The target was stage III sporulation protein D from Clostridia. Its site comprised a helical surface that mixes charged and hydrophobic side chains, together with neighbouring loops and both ends of the chain.

Target sequence: MDIRDRVLECAEYILRTGATVRGCAERFGVSKTTVHKDMRRRLPVIDRDMARRVGKVLEKNLEERHIRGGMATRRKYRGKEDESGPHE

The binder was an antibody Fv, numbered here sequentially along each chain.

Starting design: VH: QVQLVQSGAEVKKPGASVKVSCKASGYNITLPRTNWMRQAPGQGLEWMGWISALLNRITYADKFQGRVTFTLDTSISTAYMELSRLRSDDTAVYYCARGPKEYGRSEFFLIWGQGTLVTVSS VL: DVVMTQSPLSLPVTLGQPASISCRSSQSLLRSNGVNALHWYLQKPGQSPQLLIYEVSNRASGVPDRFSGSGSGTDFTLKISRVEAEDVGVYYCMQQAFSHKTFGQGTKLEIK

Modelled complex:
Amino acid sequence: MDIRDRVLECAEYILRTGATVRGCAERFGVSKTTVHKDMRRRLPVIDRDMARRVGKVLEKNLEERHIRGGMATRRKYRGKEDESGPHE
Amino acid sequence: QVQLVQSGAEVKKPGASVKVSCKASGYNITLPRTNWMRQAPGQGLEWMGWISALLNRITYADKFQGRVTFTLDTSISTAYMELSRLRSDDTAVYYCARGPKEYGRSEFFLIWGQGTLVTVSS
Amino acid sequence: DVVMTQSPLSLPVTLGQPASISCRSSQSLLRSNGVNALHWYLQKPGQSPQLLIYEVSNRASGVPDRFSGSGSGTDFTLKISRVEAEDVGVYYCMQQAFSHKTFGQGTKLEIK
Repeated sequence: MDIRDRVLECAEYILRTGATVRGCAERFGVSKTTVHKDMRRRLPVIDRDMARRVGKVLEKNLEERHIRGGMATRRKYRGKEDESGPHE
Repeated sequence: QVQLVQSGAEVKKPGASVKVSCKASGYNITLPRTNWMRQAPGQGLEWMGWISALLNRITYADKFQGRVTFTLDTSISTAYMELSRLRSDDTAVYYCARGPKEYGRSEFFLIWGQGTLVTVSS
Repeated sequence: DVVMTQSPLSLPVTLGQPASISCRSSQSLLRSNGVNALHWYLQKPGQSPQLLIYEVSNRASGVPDRFSGSGSGTDFTLKISRVEAEDVGVYYCMQQAFSHKTFGQGTKLEIK
């Protein structure tokens, strides 16, 4: 998978599921730093509108973490929804 | 519940255009990619490309670039494929298909339309 | 584009006997997430294709366990442990490791 395809697929995953940077990193087999660079630096060059939309999701994820304080780690169960097999 | 239902068979002359519809029911057509394939009589499957409203993006296979157009009408949950400047070798069954509900680690075609035969003859 | 080559293209089989279909890709189908993006479809006579196996070895819902898939990188195999009459049709492998998807030529399975 080339970098352009990875960037676009990570963005799609975030937009469809609300995934965090960590969730995306685990799903695509890359570091969190790579996902952050992909979304903050690479995606805007590829698709500025998608970058803006992904940024809103990621910003919302950070707000939810602050609101819930230490409970952010318990919300990891959102990521498990994405590991189920194919459904119609 | 989840289905893709395509428009009926069409007969066209060379040089014309055809527009095949693919109506989605049981899910939000804007979220997954809608893929298009075709199959000439007695031959294998050929991928034509996909459209995604979520991504606001379209990809066409190189062979069809410049002759095929994908569109969506989200108000009636319907995808369209239009192929222009038809030739006799465009005679085929055309399929729409969708991947799994969850965006997975890879994309495979889980839900297929029933197919639309397009015959191009003079 | 990635070329997908199936073998054999025609596969006559006696009922109850095993069958094996090979699929080879011109490039590795292993993605960075550790998944080989190779899928198998069955098109029964007069029907649309249906997903049989996804990501090399996972059976789609409703697919009998006599179907199994294996392989990695560039070499993949679909096996049917005991062929039944309902297994007649054309089997296609498909790669999704790259932006442009490609299918193998198909393997026509027939009862002899």

All structures and binding outcomes described here came from computational prediction, and none was measured. Each variant was built on the current lead, the best design up to that point, and compared with it.

The first variant, heavy-chain L54W with R105D, was predicted to be a large loss for binding. In CDR-H2, Leu54 had rested against target Leu15 and Arg16, while Arg105 in CDR-H3 only grazed target Arg27. The variant could not be placed reliably on the target. Tryptophan may have been too bulky, although the charge reversal could also have contributed.

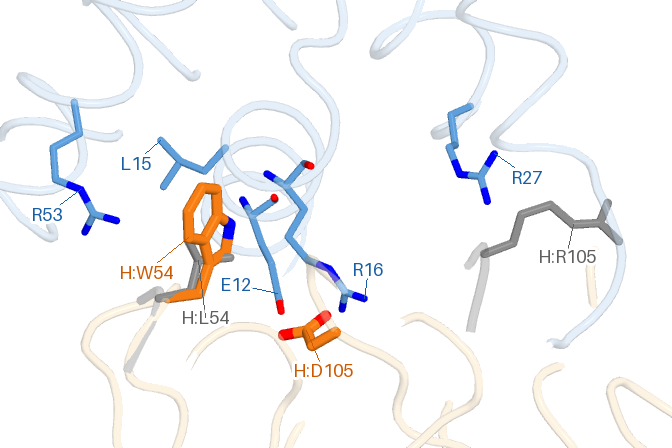
Heavy-chain L54W and R105D overlaid on the earlier pose, with old side chains gray, new ones orange, and target residues including Leu15, Arg16 and Arg27 blue. Only one of the repeated predictions is pictured each time, with dashes for its possible hydrogen bonds; some don't hold up in repeat predictions, and the text doesn't count them.

Against the target, the variant with heavy-chain R57L and E102Y performed far worse in the model than the current lead. Arg57 in CDR-H2 had touched target Leu8 and Met50 and paired with Asp47, though close to the like charge of Arg4. Glu102 in CDR-H3 had made only marginal contact. No dependable pose emerged to show which change mattered.

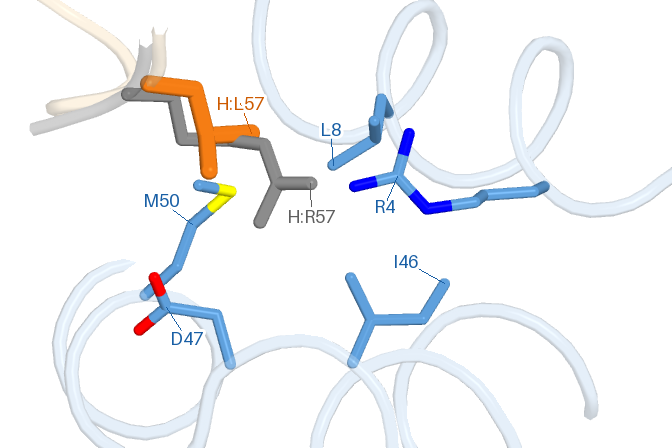
Heavy-chain R57L with target Arg4, Leu8, Asp47 and Met50.

With heavy-chain L54W and L110K, affinity was estimated to be far lower than that of the current lead. Leu110 in CDR-H3 had lain against target Glu88, and the new contacts were uncertain. Both variants containing Trp54 fared badly, which suggested crowding beside target Leu15 and Arg16, although neither isolated that mutation.

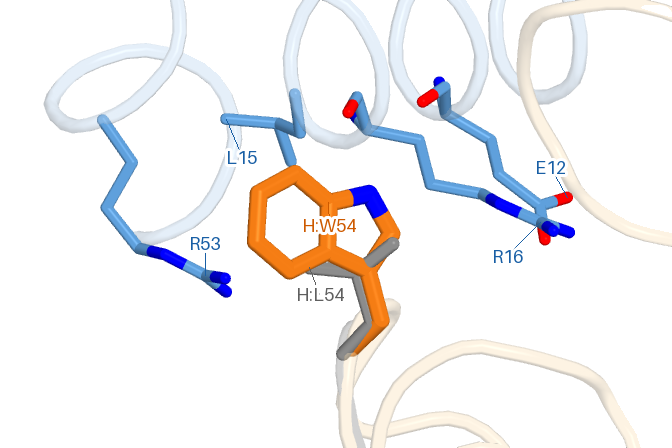
Heavy-chain L54W overlaid on the earlier pose, with target Glu12, Leu15, Arg16 and Arg53.

Heavy-chain R33Y alone was a large predicted loss for binding. Arg33 in CDR-H1 had formed a salt bridge with target Glu12, and without it the model found no convincing placement. Tyrosine can donate a hydrogen bond but carries no positive charge, so the missing ion pair was the likely cause.

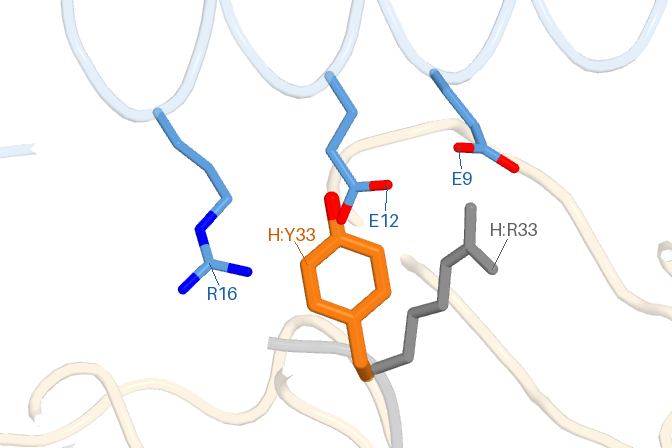
Heavy-chain R33Y overlaid on the earlier pose, with target Glu9, Glu12 and Arg16.

The light-chain R31S and N33S variant was modelled as performing far worse than the current lead. In CDR-L1, Arg31 had paired with target Glu9 and leaned on Met1, while Asn33 met target Phe28. The resulting pose was unreliable. Two short serines probably lacked the charge and reach to maintain these contacts.

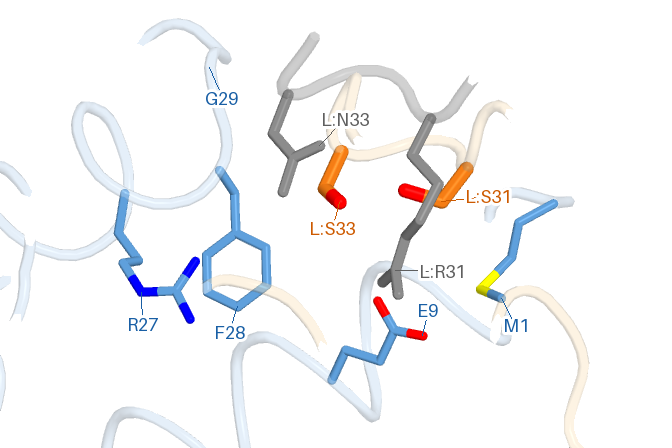
Light-chain R31S and N33S with target Met1, Glu9 and Phe28.

For light-chain S32K with Y54V, estimated affinity fell far below that of the current lead. Ser32 in CDR-L1 had hydrogen-bonded to the backbone of target Phe28, and framework Tyr54 had covered target Pro86. Lysine may have been too long for the first contact or valine too small for the second, but there was no trustworthy structure to decide between them.

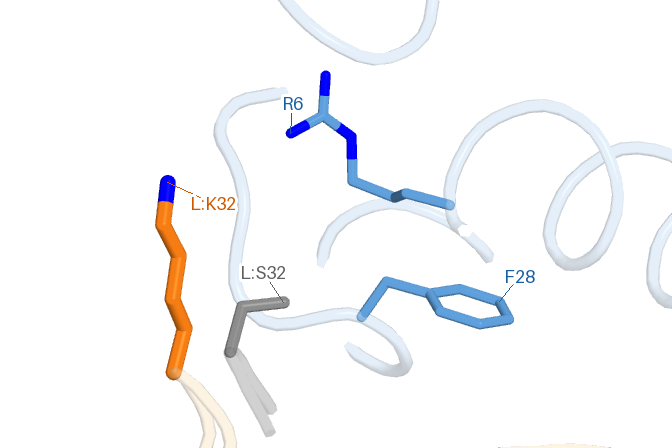
Light-chain S32K overlaid on the earlier pose, with target Arg6 and Phe28.

Heavy-chain L55R with L110W was computed to be a large loss for binding. Leu55 in CDR-H2 had nestled against target Glu12 and Met50, and heavy-chain Leu110 against target Glu88. The model did not settle on a binding mode. Burying a charge beside methionine could have been costly, as could the extra bulk of tryptophan.

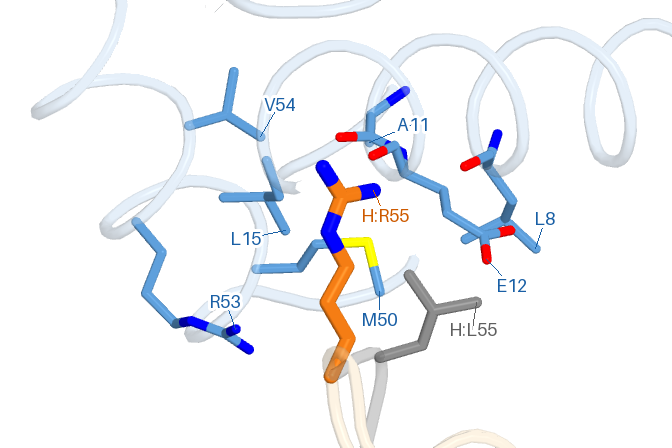
Heavy-chain L55R overlaid on the earlier pose, with target Ala11, Glu12, Met50 and Arg53.

Combining heavy-chain K101D with light-chain R31S gave a variant predicted to perform worse than the current lead. Lys101 in CDR-H3 had touched target Glu88 and used its backbone to bond with Arg16 and His87. The new pose was uncertain, but both mutations removed positive charge near target acids, Glu88 and Glu9 respectively, and the aspartate may have added repulsion.

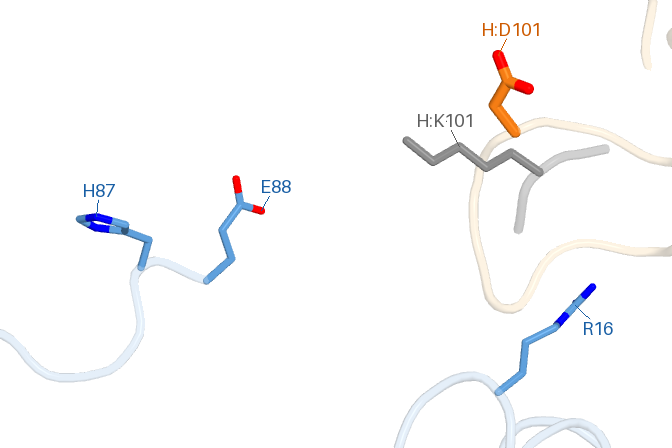
Heavy-chain K101D with target Arg16, His87 and Glu88.

The affinity of the heavy-chain R105K and I111L variant was estimated to be close to that of the current lead. Lys105 brushed target Arg27 as arginine had, while Leu111 gave up the isoleucine's contact with target Glu88. Two other contacts with the target's tail disappeared, and light-chain Asn33 gained a hydrogen bond to the backbone of target Arg27. These conservative mutations were not kept.

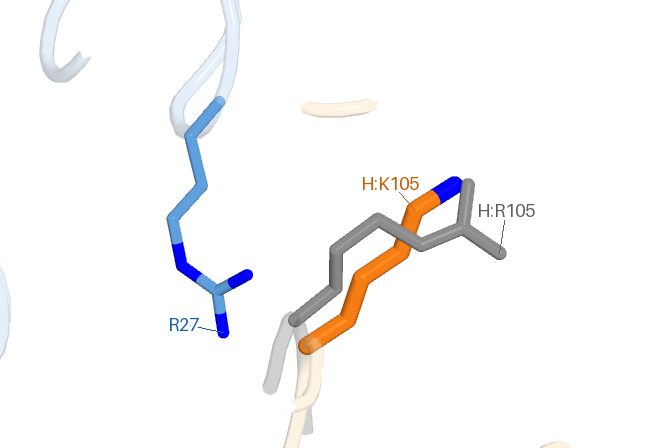
Heavy-chain R105K with target Arg27.

Heavy-chain Y103P was a predicted gain for binding and became the current lead. Tyr103 in CDR-H3 had hydrogen-bonded to target Glu9 and Glu12. Proline gave up those bonds but still fitted against Glu12, Tyr13 and Arg16 and kept the backbone hydrogen bond to Arg27. Heavy-chain Leu110 also reached target Pro86 and His87. Proline restricts the backbone, so it may have held the loop in a suitable shape.

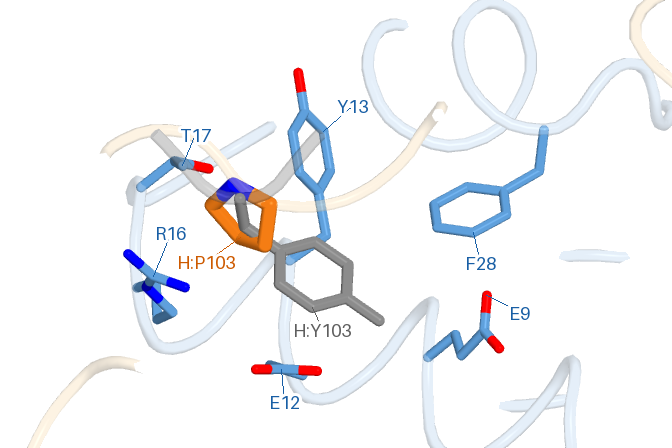
Heavy-chain Y103P with target Glu9, Glu12, Tyr13 and Arg16.

The light-chain S99G variant performed on par with the current lead in the model and was set aside. Serine and glycine at this CDR-L3 position both just skimmed target Asp5, so removing the side chain apparently sacrificed little.

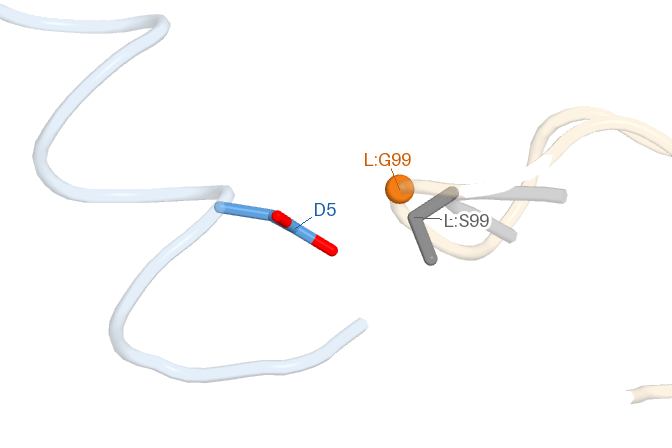
Light-chain S99G with target Asp5.

With heavy-chain E107N and light-chain Q96S, estimated affinity was higher than that of the current lead, and both were carried forward. Neither original residue had held a stable contact with the target. Afterwards Asn107 in CDR-H3 lightly touched target Glu9, Ser96 in CDR-L3 remained unengaged, and heavy-chain Leu110 lost target His87. The contacts did not explain the gain, though removing a negative charge near Glu9 may have helped.

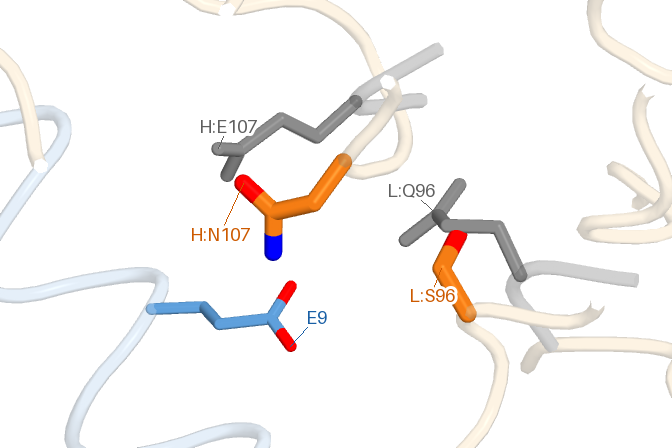
Heavy-chain E107N and light-chain Q96S with target Glu9.

Heavy-chain L31V with P100A was a large computed loss for binding. Val31 in CDR-H1 met target Arg16 more fully than leucine had, but Ala100 in CDR-H3 lost the proline's contact with target Pro86. Heavy-chain Val2, Lys101 and Phe108 also lost contacts with the target's tail, and heavy-chain Arg105 approached the like charge of target Arg27. This pattern suggested a shifted CDR-H3, without establishing which mutation was responsible.

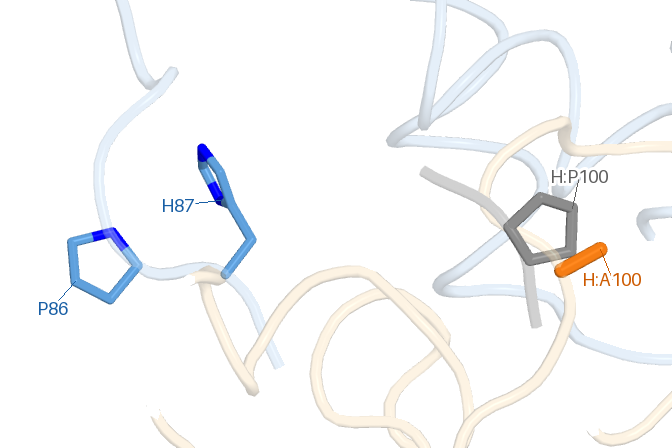
Heavy-chain P100A with target Pro86 and His87.

The variant pairing heavy-chain R33H with light-chain S99K was predicted to perform far worse than the current lead. Arg33 had still been paired with target Glu12, and the Ser99 backbone had by then bonded to target Asp5. No reliable complex was obtained. Histidine is shorter than arginine and mostly neutral, so the result agreed with R33Y, although Lys99 may have shared the blame.

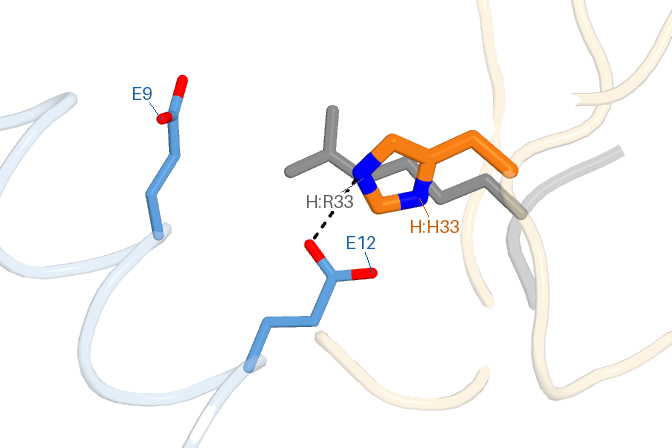
Heavy-chain R33H with target Glu9 and Glu12.

The heavy-chain E102S variant's affinity was estimated to be lower than that of the current lead. Glu102 had grazed target Thr17, whereas serine grazed Arg27. Heavy-chain Arg105 lost its contact with target Arg27, and light-chain Ser32 gained one with target Met1. The glutamate may have offset the positive charge of those neighbouring arginines.

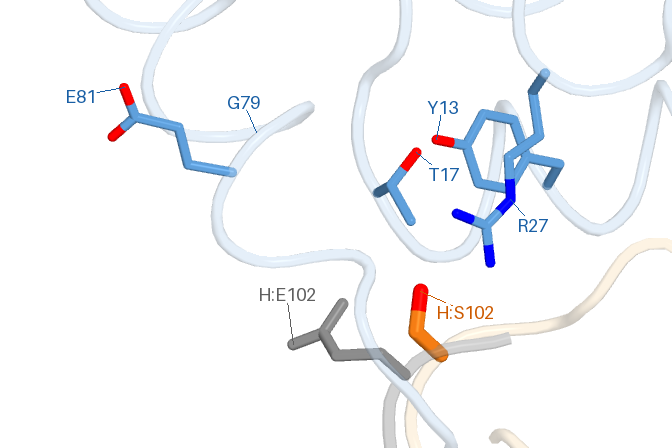
Heavy-chain E102S with target Tyr13, Thr17 and Arg27.

Heavy-chain R57Y with K101Y was a large predicted gain for binding and became the current lead. Tyr57 surrendered the salt bridge to target Asp47, but replaced the like-charge encounter with Arg4 by a hydrogen bond and lay across Leu8, Ile46, Asp47 and Met50. Tyr101 kept the backbone bond to target Arg16 and contacted Asp82 in place of His87 and Glu88.

Heavy-chain Leu31, Trp50 and Leu54 also gained contacts with target Arg16, Leu8 and Glu12 respectively, while heavy-chain Pro100 and Arg105 lost theirs with target Pro86 and Arg27. A ring with a polar tip plausibly suited the mixed patch around position 57, offering a hydrogen bond that the earlier leucine could not. Neither tyrosine was tested alone, however, so the credit belonged to the pair.

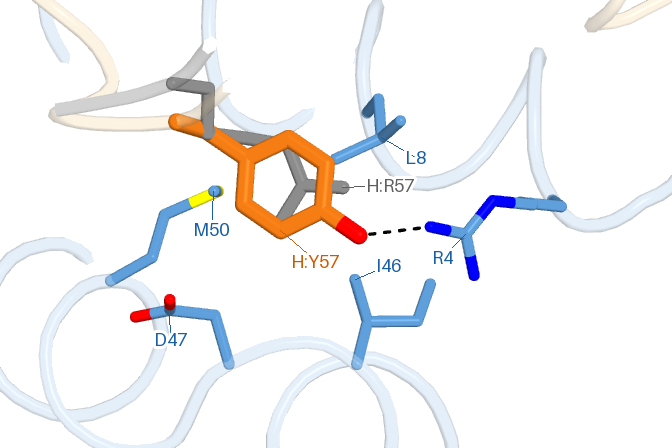
Heavy-chain R57Y with target Arg4, Leu8, Ile46, Asp47 and Met50.

With heavy-chain R98K and light-chain N33Q, modelled performance was level with the current lead, which was retained. Lys98 in CDR-H3 lost the arginine's salt bridge to target Glu88, while Gln33 preserved both the packing and the backbone hydrogen bond with target Phe28. The salt bridge therefore appeared dispensable.

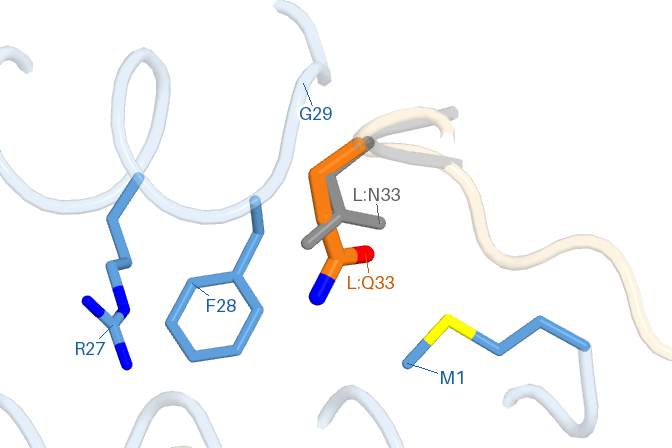
Light-chain N33Q with target Met1, Arg27, Phe28 and Gly29.

For light-chain S99H, estimated affinity was close to that of the current lead, and the mutation was not adopted. Ser99 had hydrogen-bonded to target Asp2 in this lead. Histidine bonded to Arg4 and Asp5 instead, while heavy-chain Arg98 lost its pairing with target Glu88. One set of polar contacts seemed to substitute for another.

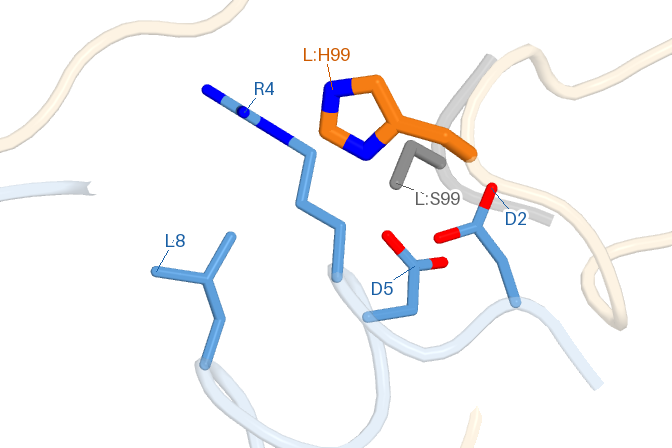
Light-chain S99H with target Asp2, Arg4 and Asp5.

The best design overall carried heavy-chain R57Y, K101Y, Y103P and E107N with light-chain Q96S. It was predicted to bind far better than the starting design, and its interface was modelled with confidence.

Final design: VH: QVQLVQSGAEVKKPGASVKVSCKASGYNITLPRTNWMRQAPGQGLEWMGWISALLNYITYADKFQGRVTFTLDTSISTAYMELSRLRSDDTAVYYCARGPYEPGRSNFFLIWGQGTLVTVSS VL: DVVMTQSPLSLPVTLGQPASISCRSSQSLLRSNGVNALHWYLQKPGQSPQLLIYEVSNRASGVPDRFSGSGSGTDFTLKISRVEAEDVGVYYCMQSAFSHKTFGQGTKLEIK

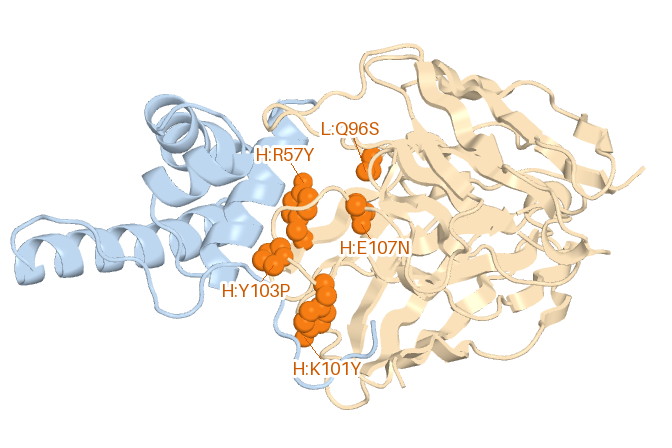
The whole final complex, with the target pale blue, the binder pale orange and side chains that differ from the start shown as orange spheres.

The predictions favoured a binder that covered the target's helices with uncharged CDR-H2 side chains: leucines at heavy-chain 54 and 55 against target Glu12, Leu15 and Met50, and tyrosine at 57 beside target Arg4 and Leu8. In CDR-H3 they favoured proline at 103 and glutamate at 102, each supported by a single mutation, and Glu102 paired with target Arg27 in the final model. Support for the CDR-H2 choices, for heavy-chain Pro100, Tyr101 and Asn107, and for light-chain Ser96 came only from paired mutations.

They also favoured arginine near the target's acids, at light-chain 31 for Glu9 and at heavy-chain 33 for Glu12, although the latter bridge was not among the final model's contacts. Target Phe28 was suited by serine at light-chain 32 and an amide side chain at 33. Light-chain 99 tolerated glycine or histidine, and individual contacts with target Glu88 seemed to matter little. The changes to avoid, on these predictions, were replacing either arginine, removing the acid at heavy-chain 102 and, less certainly, adding bulk at heavy-chain 54 or charge at 55, placing an acid at heavy-chain 101, or giving up the proline at heavy-chain 100.